Interviewer: How does a nanobody grip a surface where exposed hydrocarbon lies beside acidic side chains? The target is a DUF1330 domain-containing protein from an unclassified Methylobacterium.

Its sequence is: MSVYVLIDLDVHDPEVFAEYVAKVGPLIIQYGGKVVATDPEPELYEGDWAPSLVVVLEFETRAAVRAFYDAPEYQPIRAIRINSATSNGLIAVGR

The starting nanobody is: QVQLQESGGGLVQAGGSLRLSCAASGNTDSIDAIGWYRQAPGKEREFVAAIIGDRLLLYADSVKGRFTISRDNAKNTVYLQMNSLKPEDTAVYYCASLWNGYWGQGTQVTVSS

The predicted pose of the binder on its target:
């Protein structure tokens, strides 16, 4: 079974965001996740959703997503993301 | 594992240009996010530019408009085109695989006035 995490980000501090990317990548892998898409120009087909950067992660279970998101190691890394980008959505979706 | 090798450094006059290369070998399936960093003597290593996937390009404010990062996926190589170089750009330049934590050995860039 796969669980996908969809993240809609507006990056306003690229130097700090690059630091986030460098730190979060290994942690995602440690918790069994994988980045499966990174798209700074998502194509809108319908509606008025206006995403900037869309990232899609894949995990095996919702428990793995929660373990990653709640990890003590992630909290200071998450602060780097919050300081460099606005999250306009961050959700986990299953089959 | 991935190995990264920088090239293209050298001595250049202020206002000149250089193109750095970061060639990746080994398990290149994991080199989706590549960054360039630089370190001048007595200073901390600082971010220069990154390419994440094919299309997300990030630049430090100090290099915007002068430096361009790009990649050639067929060659597993990331480039840093450095134009309008200033003496302040003098540093050892490193490429890094951001998600894997692998670093190249660095290439010296020296910009003389």
């Amino acid at each position: 079974m796969s669980v996908y995490v969809l993240i809609d980000l507006d990056v306003h501090d690229p130097e700090v965001f690059a630091e986030y990317v460098a730190k979060v990548g290994p942690l995602i892998i440690q918790y069994g996740g994988k980045v499966v898409a990174t798209d700074p120009e998502p194509e809108l087909y319908e509606g008025d959703w206006a995403p900037s950067l869309v990232v899609v992660l894949e995990f095996e279970t919702r428990a793995a997503v929660r373990a990653f998101y709640d990890a003590p190691e992630y909290q200071p890394i998450r602060a780097i993301r919050i300081n460099s980008a606005t999250s306009n959505g961050l959700i986990a979706v299953g089959r | 594992q991935v190995q990264l090798q920088e090239s293209g450094g050298g001595l250049v006059q202020a206002g000149g240009s250089l193109r750095l290369s970061c060639a990746a070998s080994g398990n290149t399936d994991s080199i989706d996010a590549i960054g360039w960093y630089r370190q001048a003597p007595g200073k901390e290593r600082e971010f220069v530019a990154a390419i994440i996937g094919d299309r997300l390009l990030l630049y430090a404010d100090s290099v915007k408009g002068r430096f361009t990062i790009s990649r050639d996926n067929a060659k597993n190589t990331v480039y840093l085109q450095m134009n309008s170089l200033k003496p302040e750009d003098t540093a050892v330049y490193y490429c890094a695989s951001l998600w894997n934590g692998y670093w190249g050995q660095g290439t010296q860039v020296t910009v003389s006035s």

Designer: It has to cover the greasy parts without stranding polar groups. All structures and binding outcomes here come from computed models of the complex, not from measurement. Numbering runs sequentially along each chain, with no antibody scheme.

Initially, the binder's framework Phe47, CDR2 Leu58 and CDR3 Leu98 and Trp99 lie against a helical stretch of the target, from Pro14 to Gly25. Arg55 in CDR2 forms salt bridges with the target's Asp39 and Glu41.

Interviewer: Will Ala33 to Val in CDR1, with Asn100 to Asp in CDR3, let the binder engage more strongly?

Designer: No, about as strongly, the models predict. Like alanine, Val33 only grazes the target's Val21, though it also brushes Thr38. Neither residue at 100 makes a lasting contact. The starting design stays.

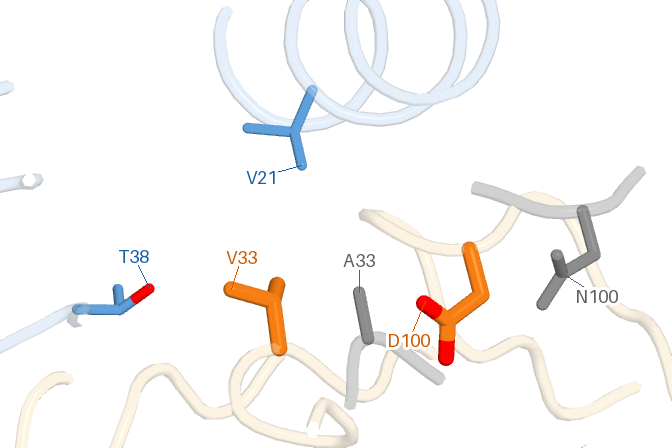
Ala33 to Val and Asn100 to Asp, with old side chains gray, new ones orange, and target Val21 and Thr38 blue. Dashes in these pictures mark polar contacts in a single prediction; the discussion ignores those that don't recur across predictions.

Interviewer: Can I order Leu58 to Met with Trp99 to Asn without losing binding?

Designer: No, predicted binding drops. Leu58 rested on the target's Pro14 and Ala18, and Trp99 on Val21, Gly25 and Val35. The mutant has no reliable modelled position. Losing a large ring from a greasy surface is a plausible cause, but the mutations are not separated.

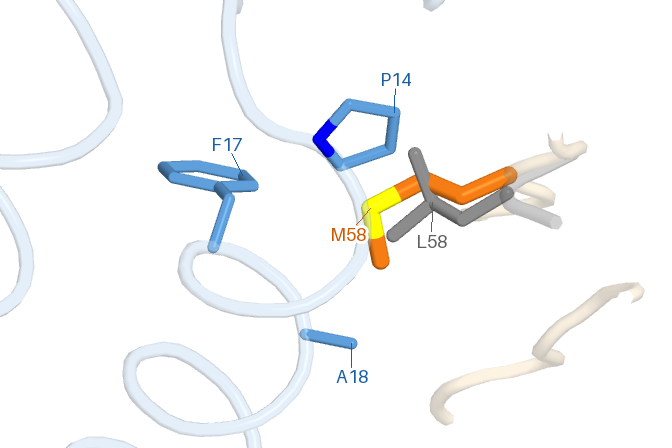
Leu58 to Met, with target Pro14, Phe17 and Ala18.

Interviewer: Does Ala33 to Val with Leu98 to Met make the binder stick better?

Designer: Yes, predicted binding improves, making this the best design so far. Leu98 touched the target's Val21 and Ala22; the more flexible methionine reaches Ala18 and Val21. Val33 again makes only glancing contact, while the binder's Asp32 settles against target Thr38. Methionine may suit the helix better, though it is not tested alone.

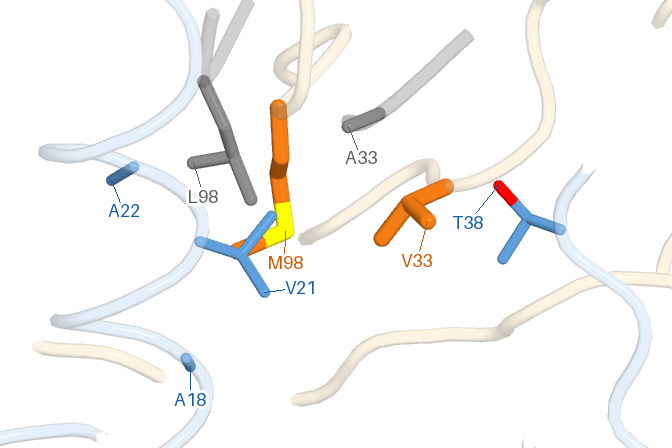
Leu98 to Met and Ala33 to Val, with target Ala18, Val21, Ala22 and Thr38.

Interviewer: Does Arg55 to Asn with Leu58 to Lys retain, exceed or fall short of that binding?

Designer: It falls far short in the prediction. Asparagine cannot replace the salt bridge to the target's Glu41, and lysine brings charge where leucine met nonpolar Pro14. Either could matter, and the model cannot place this mutant with confidence.

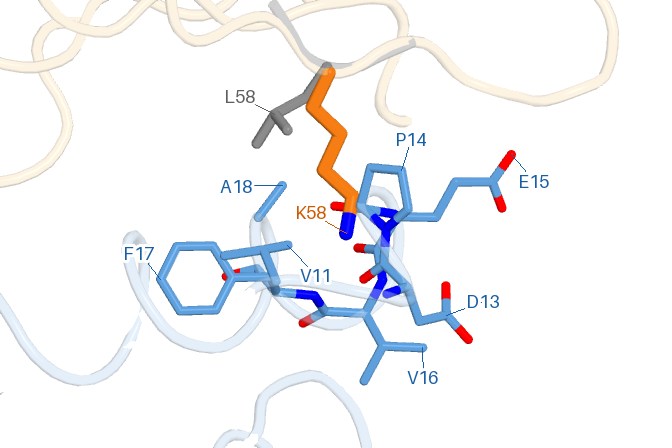
Leu58 to Lys, laid onto the earlier design's pose, with target Val11 and Asp13 through Ala18.

Interviewer: Will Asp32 to Pro in CDR1, with Tyr59 to Thr in CDR2, strengthen engagement?

Designer: No, it is expected to bind about as strongly. Proline gives up the contact with the target's Thr38, and position 59 remains marginal near Pro14. Neither original side chain seems essential at this stage, but both stay.

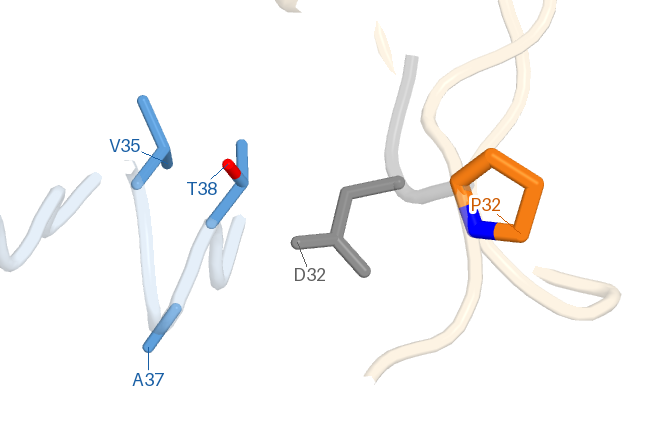
Asp32 to Pro, with target Val35, Ala37 and Thr38.

Interviewer: Is Leu58 to Gln alone safe to order?

Designer: No, the models expect weaker binding. Glutamine still meets the target's Pro14, but a polar amide probably suits that ring less well. The binder's Ile52 also loses target Leu53, and its Asp61 loses a backbone hydrogen bond to Glu15.

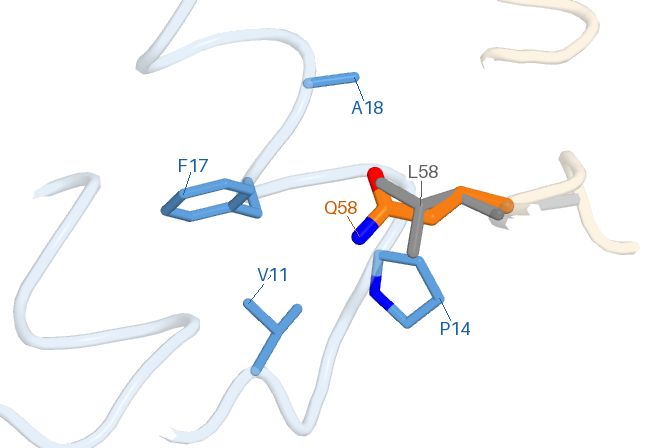
Leu58 to Gln, with target Val11, Pro14, Phe17 and Ala18.

Interviewer: Do Gly53 to Arg and Leu56 to Met, both in CDR2, help it stick?

Designer: Yes, modelled binding improves, and both are carried forward. Glycine hardly reached the target's Pro40. Arginine lies against it, hydrogen-bonds to the Thr38 backbone and forms a salt bridge with Asp39, a natural match for this acidic edge. Met56 keeps leucine's contact with Pro40 and adds target Leu53, so either mutation may contribute.

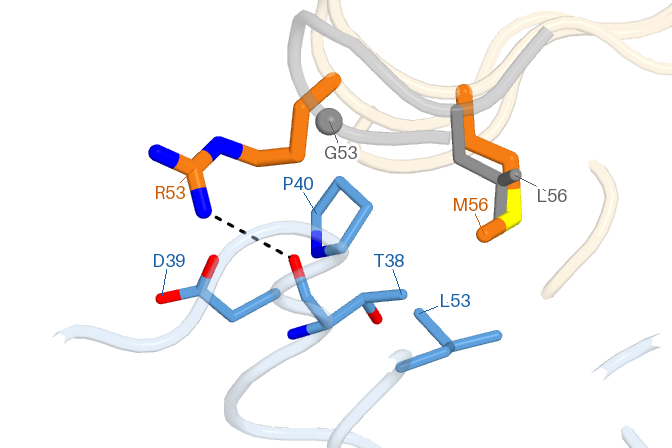
Leu56 to Met and Gly53 to Arg, with target Thr38, Asp39, Pro40 and Leu53.

Interviewer: How does Arg53 to Tyr compare with the best design so far?

Designer: Its predicted binding falls short. Tyrosine keeps none of arginine's contacts with the target's Thr38, Asp39 and Pro40. Bulk alone seems insufficient; the flexible reach and charged tip probably matter.

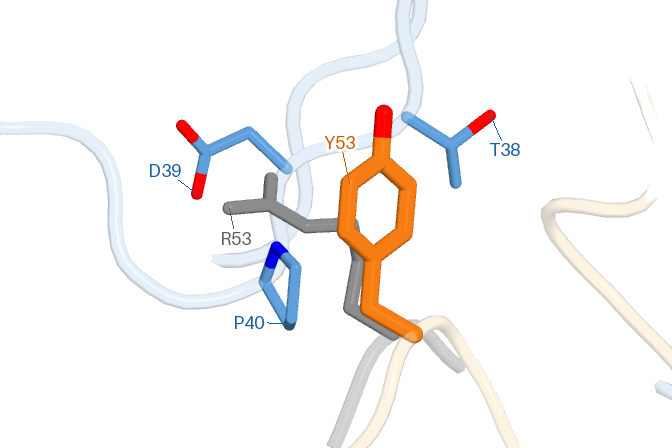
Arg53 to Tyr, with target Thr38, Asp39 and Pro40.

Interviewer: Will Asp32 to Arg engage the target more strongly?

Designer: No, far less strongly, according to the prediction. Aspartate now hydrogen-bonds to the target's Thr38 and sits against it, whereas arginine merely skims Val36. Since proline was tolerated earlier, arginine's length or positive charge may matter beyond the lost bond.

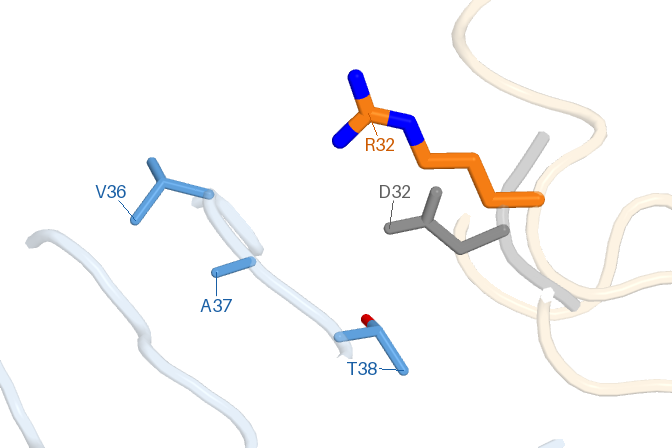
Asp32 to Arg, with target Val36, Ala37 and Thr38.

Interviewer: Can I order Arg53 to Gly with Trp99 to Leu without worry?

Designer: No, computed binding drops. Glycine surrenders arginine's polar links. Trp99 spanned the target's Val21, Val24, Val35 and Val55 and hydrogen-bonded to Thr38, while leucine reaches only Val21 and Val35. Both sites lose contact, so neither takes sole blame.

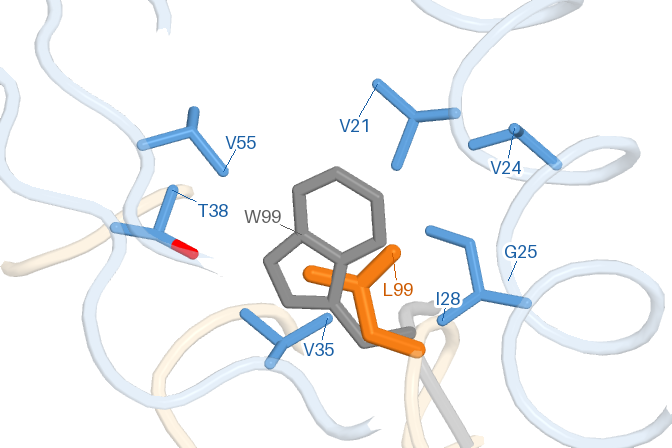
Trp99 to Leu, with target Val21, Val24, Gly25, Ile28, Val35, Thr38 and Val55.

Interviewer: Does Met56 to Leu with Trp99 to Leu improve binding?

Designer: No, predicted binding is much worse. Leu56 preserves methionine's contacts with the target's Pro40 and Leu53, but Leu99 again loses Val24, Val55 and the bond to Thr38. That points toward the missing tryptophan, although the contacts don't explain why this pair fares worse than the previous one.

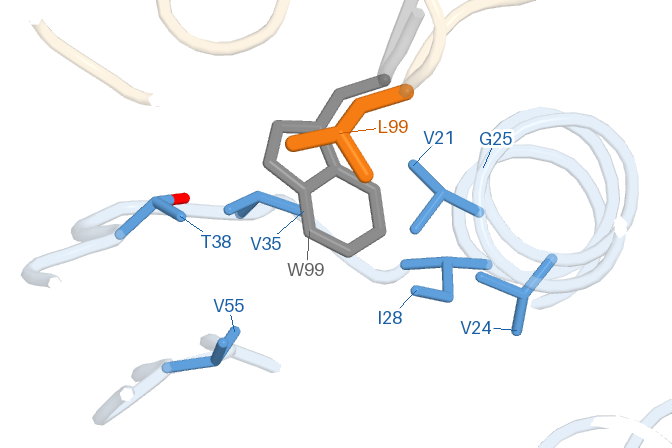
Trp99 to Leu, with target Val21, Val24, Gly25, Ile28, Val35, Thr38 and Val55.

Interviewer: Does Ser30 to Asn in CDR1, with Asn100 to Asp, retain, exceed or fall short?

Designer: It exceeds the best design so far in the models and replaces it. Asn30 brushes the target's Val35, where serine had no stable contact, and Asp100 grazes Ile29 just as asparagine did. Such faint contacts don't explain the gain.

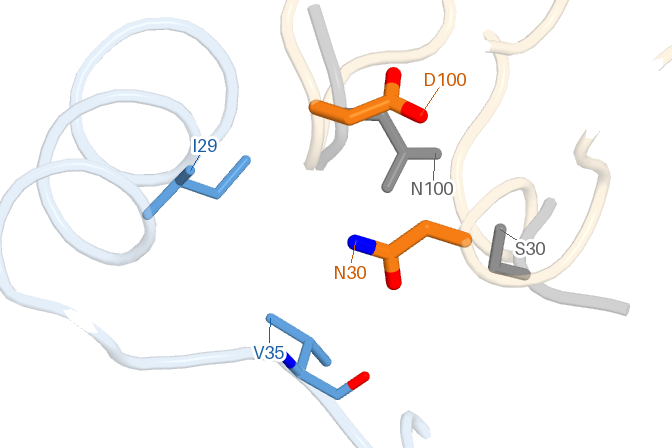
Asn100 to Asp and Ser30 to Asn, with target Ile29 and Val35.

Interviewer: Will Leu58 to Phe give a stronger hold?

Designer: No, a weaker one is predicted, even though the ring keeps the target's Pro14 and adds Phe17. Together with the glutamine result, this suggests the spot favors leucine's size and shape as well as its nonpolar character.

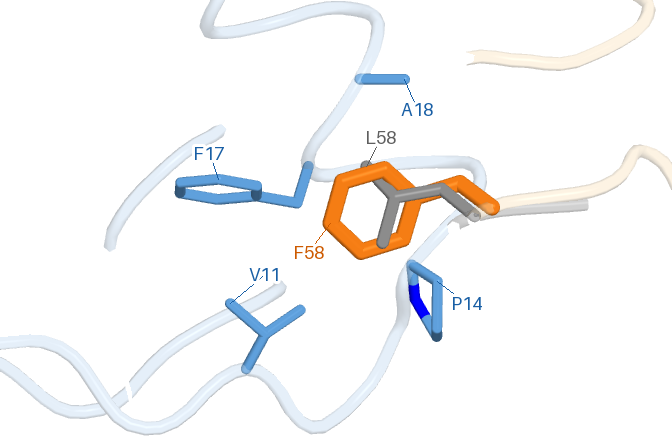
Leu58 to Phe, with target Val11, Pro14, Phe17 and Ala18.

Interviewer: Can I order Leu57 to Pro, in CDR2, without losing binding?

Designer: Yes, binding is expected to improve, and proline is kept. Neither residue holds a contact with the target. Elsewhere, the binder's Asp32 gains a hydrogen bond to Thr38 and its Ala60 meets Glu15, while Met56 leaves target Leu53. Proline restricts the backbone, so it may act by shaping the loop.

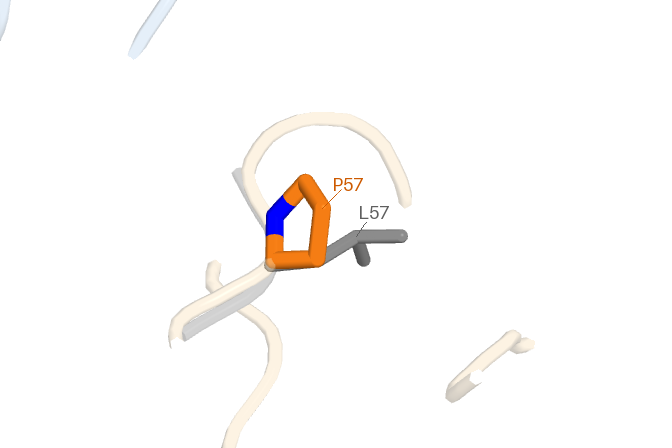
Leu57 to Pro, with no target residue close enough to be drawn.

Interviewer: Does Asn30 to Tyr with Met98 to Gln make it stick better?

Designer: No, it makes modelled binding far worse. Tyr30 loses the light touch on the target's Val35. Met98 covered Ala18, Val21 and Ala22; glutamine instead hydrogen-bonds to the Ala22 backbone and lies against Pro26. The new bond may not repay the lost nonpolar cover, though tyrosine could share the blame.

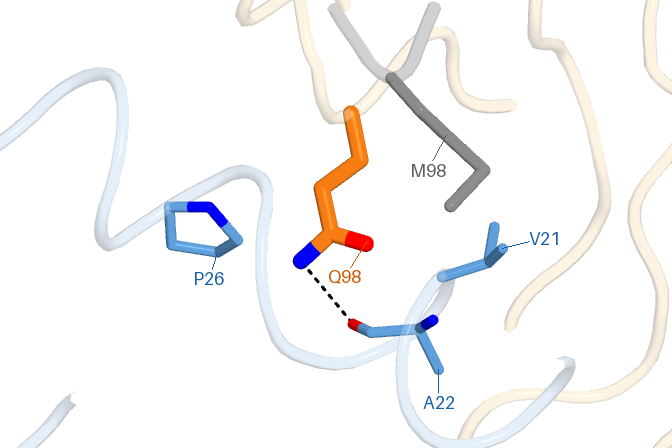
Met98 to Gln, with the old binder laid onto the new pose, and target Val21, Ala22 and Pro26.

Interviewer: Where does Arg53 to Gly with Met98 to Leu stand against the best design so far?

Designer: It is predicted to fall short. Glycine loses the hydrogen bond to the target's Thr38 backbone and the contact with Pro40. Leu98 keeps Val21 and Ala22 but misses Ala18. Both reversions shrink the binder's reach, and their effects cannot be separated.

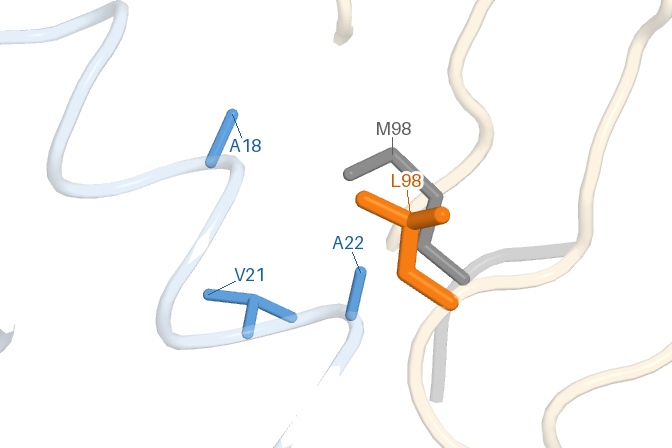
Met98 to Leu, with target Ala18, Val21 and Ala22.

Interviewer: Will Asn30 to Val with Val33 to Thr strengthen engagement?

Designer: No, the computed binding is far weaker. Val30 has no lasting contact. Val33 had come to rest against the target's Val21, whereas threonine, similar in shape but polar, only skims Thr38. The binder's Trp99 also loses its hydrogen bond to Thr38. A hydroxyl may be unwelcome here, but both large drops involving position 30 also remove its asparagine.

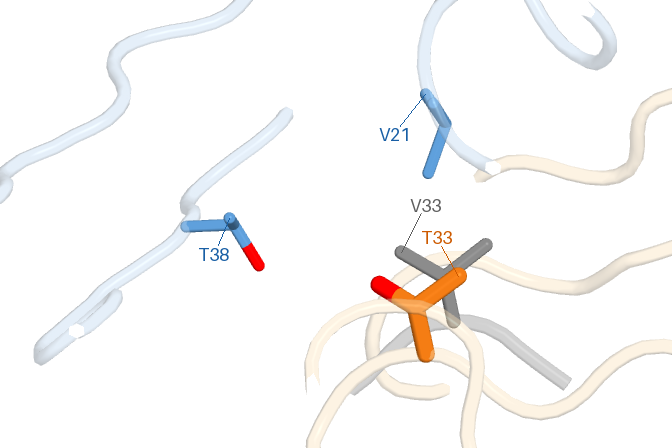
Val33 to Thr, with target Val21 and Thr38.

Interviewer: Is Trp99 to Phe safe to order?

Designer: No, predicted binding drops sharply. Phenylalanine keeps the target's Val21 and Val35 but loses Val24, Gly25, Val55 and the hydrogen bond to Thr38. This mutation stands alone, and it suggests that aromaticity is not enough: the site seems to need the indole's breadth, its NH donor, or both.

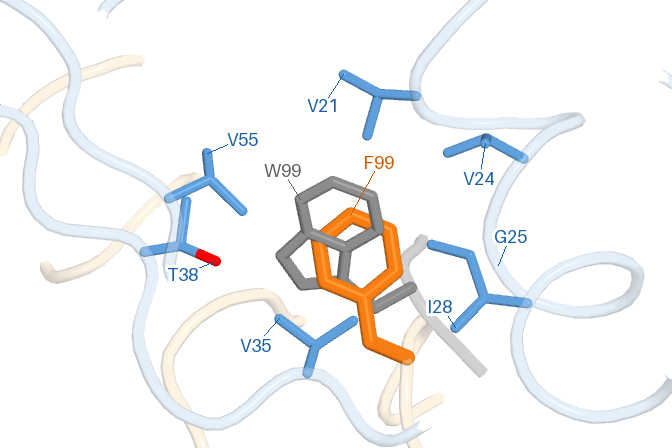
Trp99 to Phe, with target Val21, Val24, Gly25, Ile28, Val35, Thr38 and Val55.

Interviewer: Which design comes out best overall?

Designer: The one combining Ser30 to Asn, Ala33 to Val, Gly53 to Arg, Leu56 to Met, Leu57 to Pro, Leu98 to Met and Asn100 to Asp. It is predicted to bind far better than the start, with a confidently modelled interface.

Its sequence is: QVQLQESGGGLVQAGGSLRLSCAASGNTDNIDVIGWYRQAPGKEREFVAAIIRDRMPLYADSVKGRFTISRDNAKNTVYLQMNSLKPEDTAVYYCASMWDGYWGQGTQVTVSS

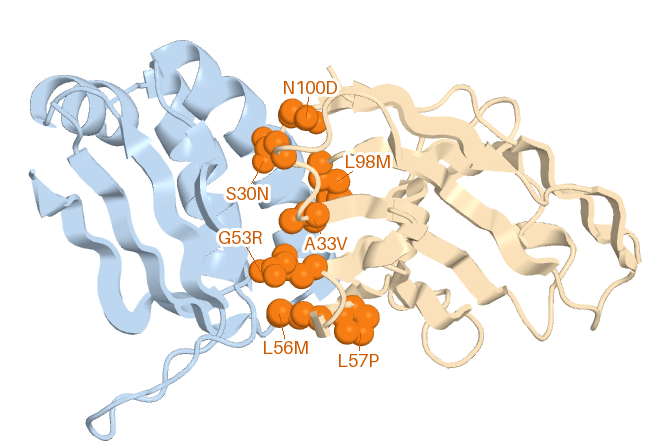
The whole final complex, with the target pale blue, the binder pale orange and side chains that differ from the start as orange spheres.

Interviewer: What does this target want from a binder?

Designer: The predictions favor a nonpolar center with polar anchors beside it. Binder position 99 wants tryptophan, spanning the target's valines and bonding to Thr38. Met98, Val33, Phe47 and Leu58 cover the helical face from Pro14 to Ala22, while Ile52 and Met56 lie against Pro40. At the acidic edge, the models favor Arg53 bonding to the Thr38 backbone, Arg55 pairing with Glu41, and a short side chain such as Asp32 beside Thr38. Pro57 appears to help indirectly.

They disfavor smaller residues at 99, polar or aromatic replacements at 58, tyrosine at 53 and arginine at 32. Polar residues at 33 or 98, and removal of Asn30, also look risky, though that evidence comes only from paired mutations.